The starting design was a 117-residue nanobody against a DHH family phosphoesterase from Lactobacillales, possibly a single domain of that protein. All structures and effects reported here came from computer prediction, not measurement.

Target: MTIYSTIIEKIREYDTIIIHRHQRPDPDAVGSQVGLQKLLQKNFPEKTIKVTGFNEPNLAWMAEMDQVSDQDYQGALVIVTDTANTARVDDDRYTQGDFLIKID

Starting nanobody: QVQLQESGGGLVQAGGSLRLSCKASGITLSYYQVTWYRQAPGKERELVALINSKGKTRTVDSVKGRFTISRDNVQNTVYLEMNNLKPEDTAVYYCNALLVPLLREYWGQGTQVTVSS

Here is the predicted structure of the unmutated complex.
Amino acid sequence: MTIYSTIIEKIREYDTIIIHRHQRPDPDAVGSQVGLQKLLQKNFPEKTIKVTGFNEPNLAWMAEMDQVSDQDYQGALVIVTDTANTARVDDDRYTQGDFLIKID
Amino acid sequence: QVQLQESGGGLVQAGGSLRLSCKASGITLSYYQVTWYRQAPGKERELVALINSKGKTRTVDSVKGRFTISRDNVQNTVYLEMNNLKPEDTAVYYCNALLVPLLREYWGQGTQVTVSS
Repeated sequence: MTIYSTIIEKIREYDTIIIHRHQRPDPDAVGSQVGLQKLLQKNFPEKTIKVTGFNEPNLAWMAEMDQVSDQDYQGALVIVTDTANTARVDDDRYTQGDFLIKID
Repeated sequence: QVQLQESGGGLVQAGGSLRLSCKASGITLSYYQVTWYRQAPGKERELVALINSKGKTRTVDSVKGRFTISRDNVQNTVYLEMNNLKPEDTAVYYCNALLVPLLREYWGQGTQVTVSS
């Protein structure tokens, strides 16, 4: 099927999912991050799906990141989008979840 | 250099059992999140089971109760114990090791599992 089928099976086991992207994103990177958030929220309205990262002033027109607490990472699945990018992952807390999945 | 070698695949009758091994050289596997994936012909690769560096494990619903992932730090090896195998479990099984802080990952070459009815 698709990469989303694989994600959906994994996501069923988590109440909280936190989506990261790389630092200094372009509009496509923010769009992919937020697009995935909206898709997962539509499919799993009972789950907490948050996006994190620095709010770039020049991209605020398209989205603002969520407030994500350190406690949100306990028991969470972390997703990192746009992993072909070699820049550092935005928000260092991506290491604090239970598992991490990379999505291109 | 770094290698992940999967082994333990083969042909087995439905209802049977196999244990796959992912043995690492060049890295200390206990620092990694290790994931078993599988890919059947004509299908996308899918996650099967994960073990994180703290020893916490997860399996997907389709294999829950039948497959168990575990780690042996002395042997530098991660296992996938597969019980009550079904024809739909037929696939090439791949081991992936991910060093989460650096997003550095390694893949094995895969081992074929074939479950006949």

Numbering runs sequentially along each chain, not by an antibody scheme. The nanobody straddled the target's strand from Phe99 to Lys102. Its framework lay along the helix carrying Thr6, Glu9 and Lys10, CDR2 covered target Asp98 and Phe99, and CDR3 reached target Val89, Tyr94, Thr95 and Leu100. Each mutant carried swaps in the nanobody and was compared with the template, the best design up to that point.

## Mutant 1: Leu103→Trp

Leu103 in CDR3 packed against target Val89 and Leu100, and its backbone hydrogen-bonded to target Lys102. With Trp there, predicted engagement was severely impaired. No reliable pose emerged, so I could only infer that this template accommodated the large ring poorly.

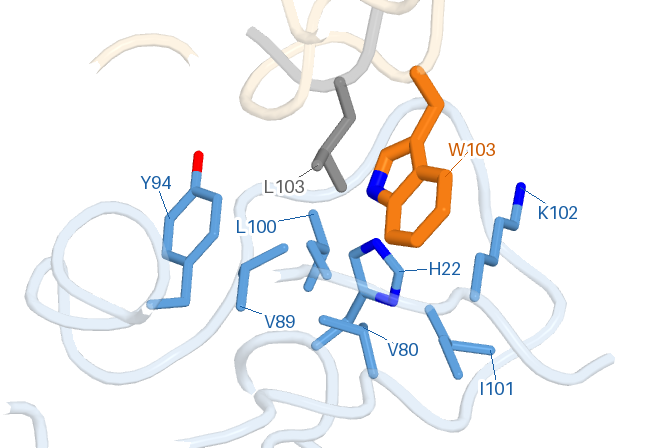
Leu103→Trp near target Val80, Val89, Tyr94, Leu100 and Lys102, with the old side chain gray, the new one orange and target residues blue. Dashes in these pictures mark polar contacts in a single prediction; only those that persist from model to model count as bonds in the text.

## Mutant 2: Pro101→Asp

Pro101 in CDR3 rested on target Thr95 and made a backbone hydrogen bond to target Tyr94. As I read the prediction, Asp was a non-event for binding. It lost the packing but kept the hydrogen bond, suggesting that the proline ring was dispensable. The template stayed unchanged.

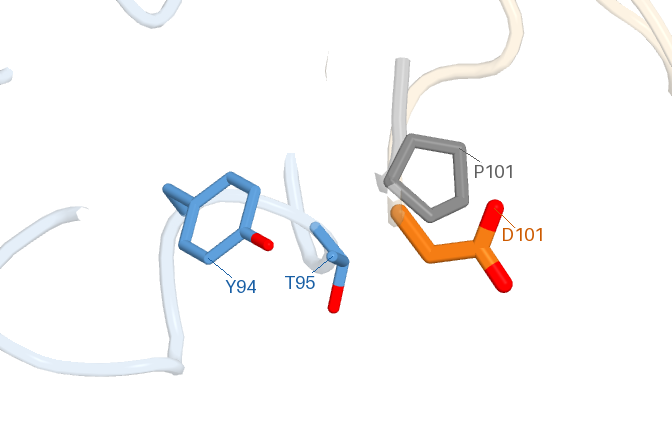
Pro101→Asp beside target Tyr94 and Thr95.

## Mutant 3: Leu103→Phe

This swap set a smaller aromatic in place of the leucine touching target Val89 and Leu100. Once Phe was in the sequence, predicted affinity was lower. The pose was uncertain, but hydrophobicity alone was apparently not enough here.

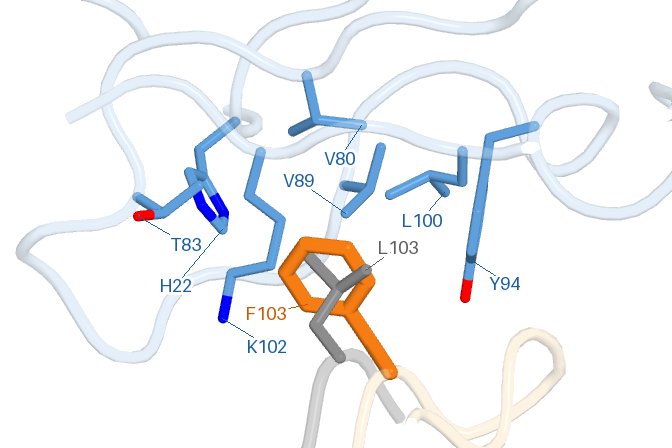
Leu103→Phe among target Val80, Val89, Tyr94 and Leu100.

## Mutant 4: Leu50→Lys

Leu50 in CDR2 lay against target Lys10 and Phe99. With Lys, computed binding went down sharply. No dependable pose was found; a positive charge between another lysine and an aromatic ring was probably costly to bury.

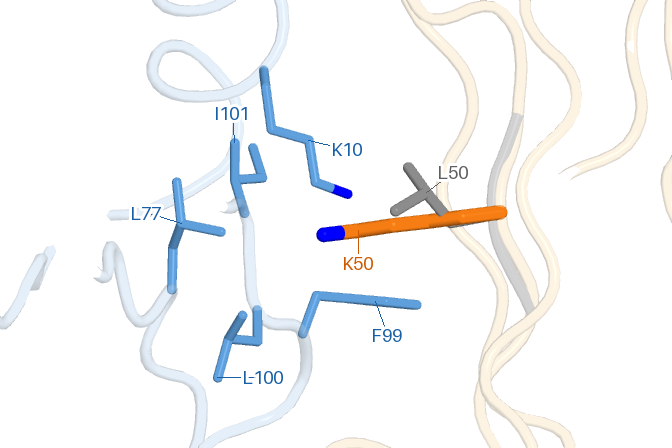
Leu50→Lys overlaid on the template's pose, near target Lys10, Phe99 and Ile101.

## Mutant 5: Leu103→Asn

Asn offered a polar side chain of similar size to the leucine on target Val89 and Leu100. Modelled binding deteriorated greatly. The nanobody could not be placed with confidence, and an amide likely made a poor partner for those nonpolar residues.

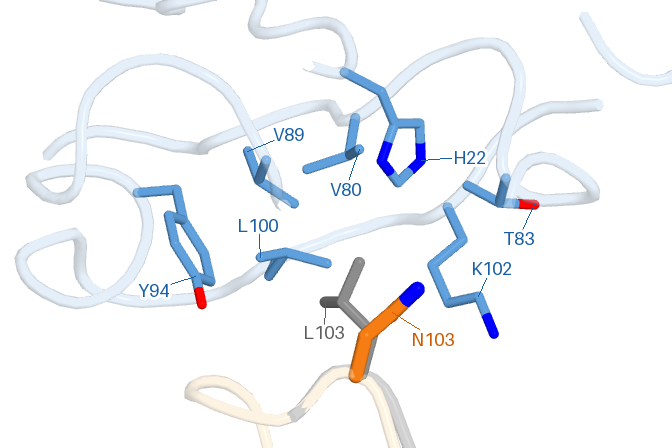
Leu103→Asn overlaid on the template's pose, near target Val80, Val89, Tyr94 and Leu100.

## Mutant 6: Leu98→Phe

Leu98 in CDR3 packed against target Leu100. Phe versus the template gave a large predicted advantage to the template. Without a trustworthy pose, crowding against the target's strand was only a guess.

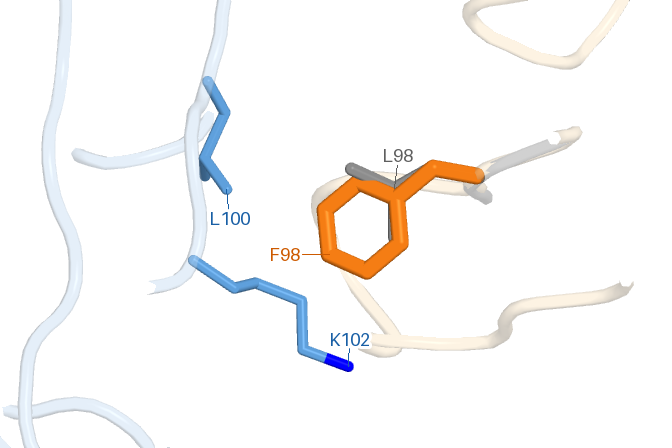
Leu98→Phe overlaid on the template's pose, beside target Leu100 and Lys102.

## Mutant 7: Pro101→Met

Met replaced the proline adjoining target Tyr94 and Thr95. With this swap, engagement was expected to be badly impaired. No convincing pose resulted. Since Asp had been tolerated, Met's length or nonpolar character seemed a likelier cause than losing proline.

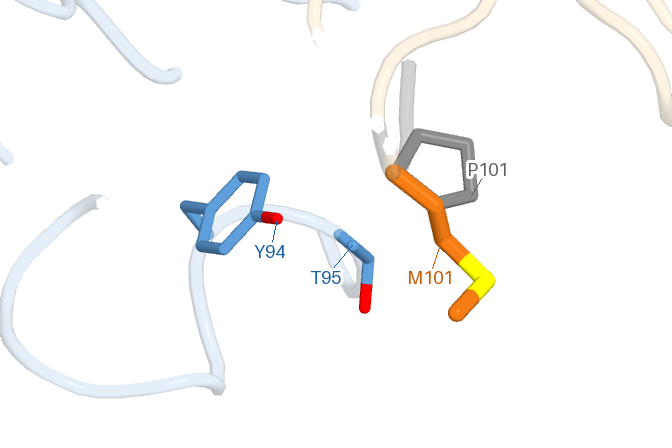
Pro101→Met overlaid on the template's pose, beside target Tyr94 and Thr95.

## Mutant 8: Ile51→Phe

Ile51 in CDR2 only grazed target Phe99. I read Phe as a heavy loss for predicted binding. The pose was unreliable, and so slight a contact did not explain the result. This position usually faces a nanobody's core, where a ring might have distorted CDR2.

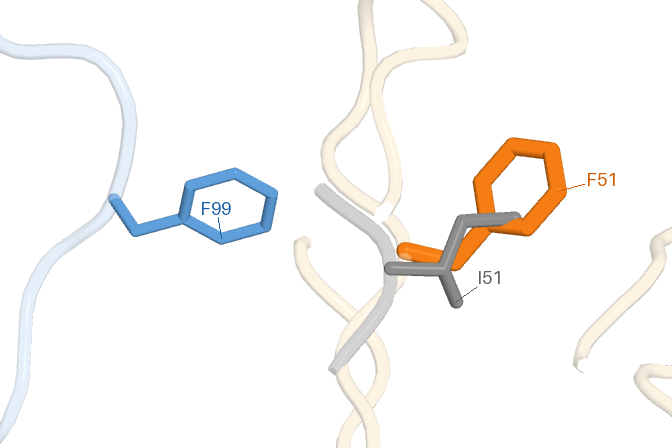
Ile51→Phe near target Phe99.

## Mutant 9: Arg58→Leu

Arg58 in CDR2 formed a salt bridge with target Glu13 and leaned on target Phe99. Once Leu was in place, predicted affinity was higher, and this mutant became the template.

Leu58 packed against target Ile11, Tyr14 and Phe99, a nonpolar patch that probably suited it better than arginine. In the nanobody's framework, Glu46 gained a salt bridge to target Lys10, Leu47 and Val60 added packing, and Asp61 no longer sat near the like charge of target Glu13.

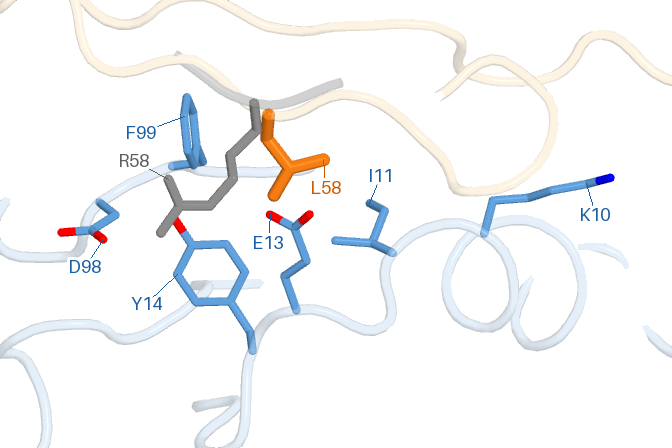
Arg58→Leu among target Lys10, Ile11, Glu13, Tyr14 and Phe99.

## Mutant 10: Pro101→Asp, Leu103→Trp, Glu105→Asp

In CDR3, Pro101 touched target Tyr94 and Thr95, Leu103 touched target Val89 and Leu100, and Glu105 paired with target Lys102. With all three swaps, computed binding went up, and they were carried forward together.

The pose shifted. Trp103 nestled among target Val80, Val89, Tyr94, Leu100 and Lys102, while Asp101 kept the backbone hydrogen bond and Asp105 the salt bridge. Nanobody Thr57 and Leu58 gained contacts with the target's helix, although Glu46 lost its salt bridge. Trp103 alone had fared badly in the starting design, so its fit presumably depended on the accompanying swaps or on Leu58. No single swap could be credited.

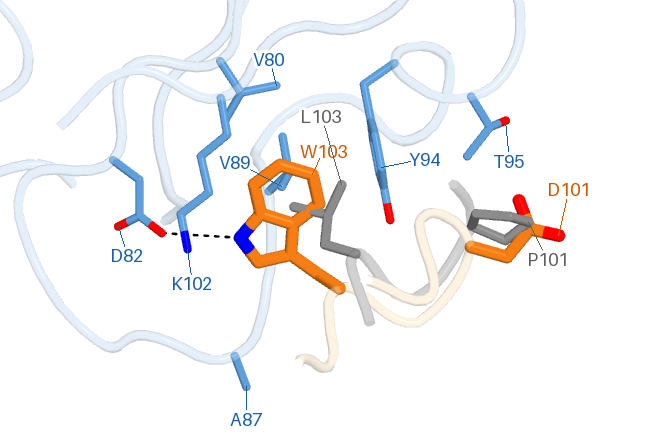
Leu103→Trp and Pro101→Asp near target Val80, Val89, Tyr94, Thr95 and Lys102.

## Mutant 11: Thr57→Val, Leu98→Lys, Val100→Trp

The backbone of Thr57 in CDR2 hydrogen-bonded to target Lys10. In CDR3, Leu98 now just brushed target Leu100, while Val100 packed on target Tyr94 and hydrogen-bonded to it through the backbone. After these swaps, predicted binding deteriorated steeply. There was no credible pose, and the effects of a lost hydroxyl, a new charge and added bulk could not be separated.

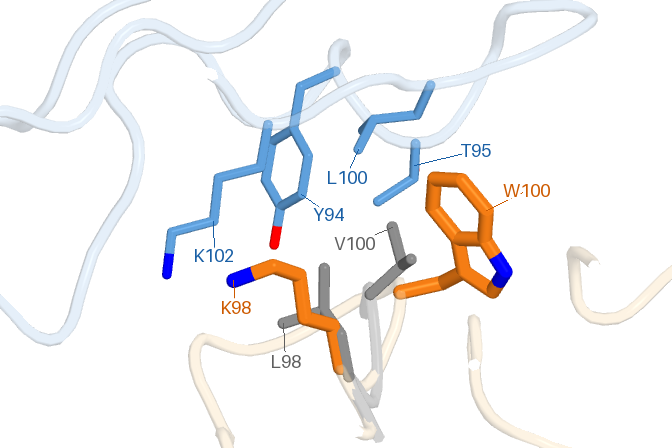
Val100→Trp and Leu98→Lys overlaid on the template's pose, near target Tyr94, Thr95, Leu100 and Lys102.

## Mutant 12: Leu50→Ile

Leu50 in CDR2 now rested on target Phe99 alone. Ile versus the template gave the predicted advantage to the mutant, which became the new template.

Ile50 reached target Ile101 as well as Phe99, and nanobody Asn52 and Lys56 gained packing on target Phe99 and Asp98, respectively. Branching nearer the backbone probably fitted the strand better while keeping the site nonpolar.

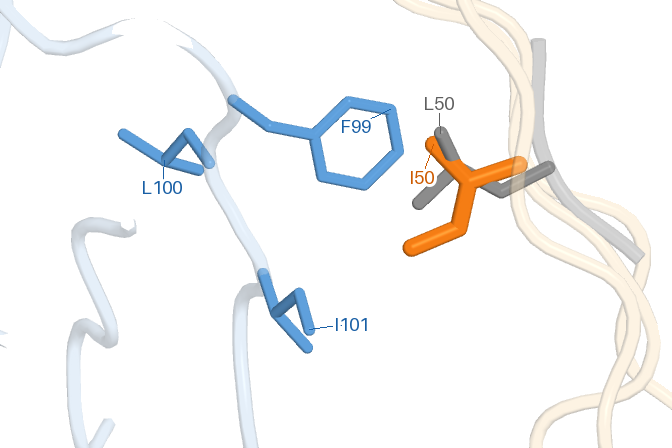
Leu50→Ile against target Phe99, Leu100 and Ile101.

## Mutant 13: Leu98→Trp

Leu98 still made only glancing contact with target Leu100. With Trp, modelled engagement was strongly impaired.

The ring packed on target Leu100 and Lys102, but its CDR3 neighbours paid: Val100 lost target Thr95, Asp101 its hydrogen bond to target Tyr94, and Trp103 its contact with target Leu100. Bulk here seemed to displace the loop, consistent with the Phe result.

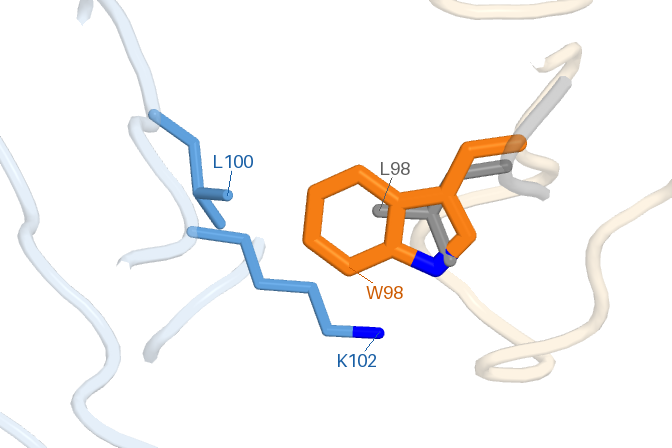
Leu98→Trp beside target Leu100 and Lys102.

## Mutant 14: Asp105→Ser

Asp105 in CDR3 formed a salt bridge with target Lys102. To my eye, Ser made no real difference to predicted binding. It held no lasting target contact, so the bridge probably contributed little, as is common for exposed ion pairs. The template kept Asp.

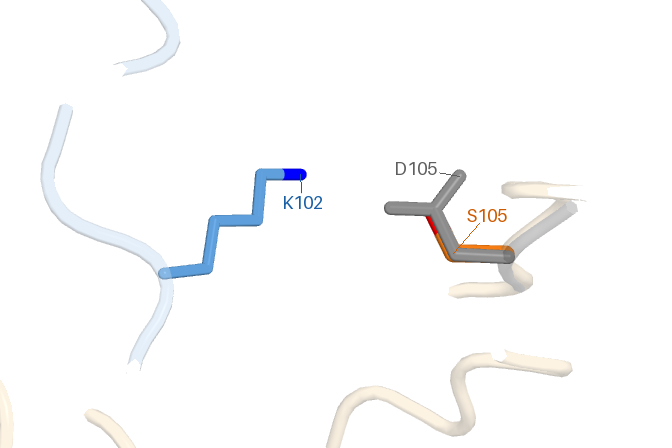
Asp105→Ser near target Lys102.

## Mutant 15: Leu58→Gly

Leu58 in CDR2 packed against target Ile7, Lys10, Phe99 and Ile101. Once Gly replaced it, expected affinity was much lower.

Gly58 scarcely reached target Lys10 and Phe99. Nanobody Ile50 lost target Ile101, and Thr57 and Asp61 lost their backbone hydrogen bonds to target Lys10 and Thr6. New contacts from nanobody Glu46, Asn52 and Asp61 did not compensate, suggesting that leucine anchored the region between helix and strand.

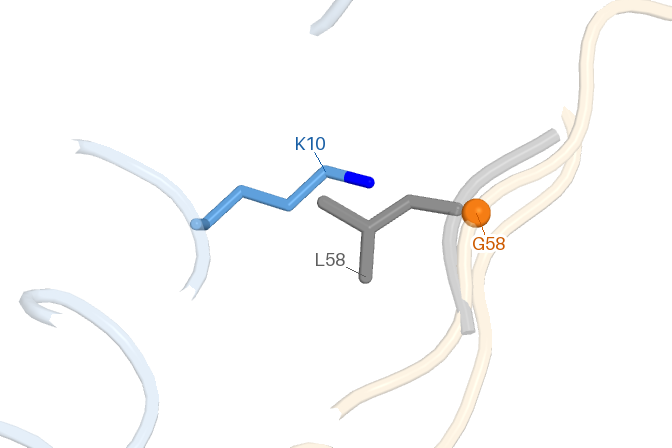
Leu58→Gly near target Lys10, with the template overlaid on the mutant's pose.

## Mutant 16: Lys54→Asp

Lys54 in CDR2 lightly touched target Gly97. With Asp, computed binding stayed put. The new residue made no persistent contact, so charge probably mattered little at this edge. The swap was not carried forward.

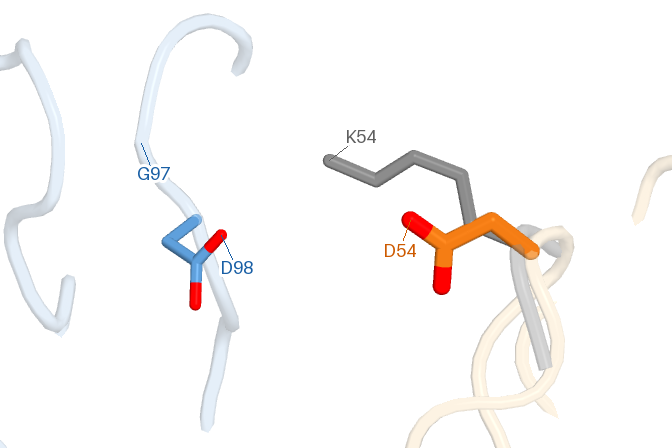
Lys54→Asp near target Gly97 and Asp98.

## The final design and what the target favored

The best design was mutant 12, carrying Leu50→Ile, Arg58→Leu, Pro101→Asp, Leu103→Trp and Glu105→Asp. Its predicted binding was far better than the start's, with a confidently modelled interface.

Final nanobody: QVQLQESGGGLVQAGGSLRLSCKASGITLSYYQVTWYRQAPGKERELVAIINSKGKTLTVDSVKGRFTISRDNVQNTVYLEMNNLKPEDTAVYYCNALLVDLWRDYWGQGTQVTVSS

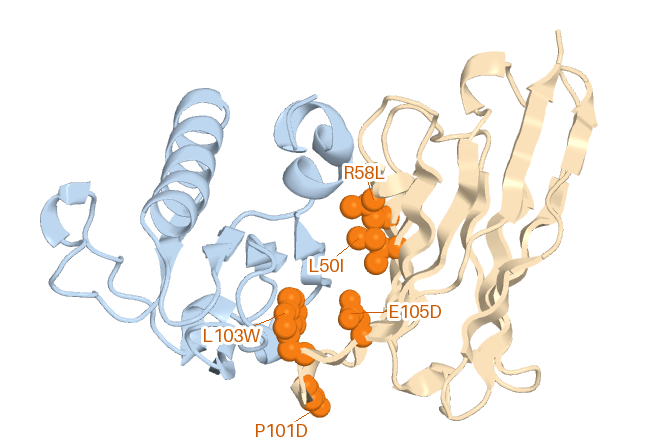
The final complex, with the target pale blue, the nanobody pale orange and side chains differing from the start as orange spheres.

The predictions favored nonpolar packing at two sites. Target Ile7, Lys10, Phe99 and Ile101 were best covered by branched aliphatic residues, Ile at nanobody position 50 and Leu at 58. The pocket around target Val80, Val89, Tyr94 and Leu100 took Trp103, but only in the design that also had Leu58, Asp101 and Asp105. Hydrogen bonds framed these sites, from the backbone of nanobody Thr57 and Asp61 to the target's helix, and from that of Val100 and Asp101 to target Tyr94. Charge at nanobody positions 54 and 105 appeared optional.

On the nanobody, the predictions argued against Lys at 50, Gly at 58, Met at 101, aromatic rings at 51 or 98, and replacing Leu103 on its own in the starting design.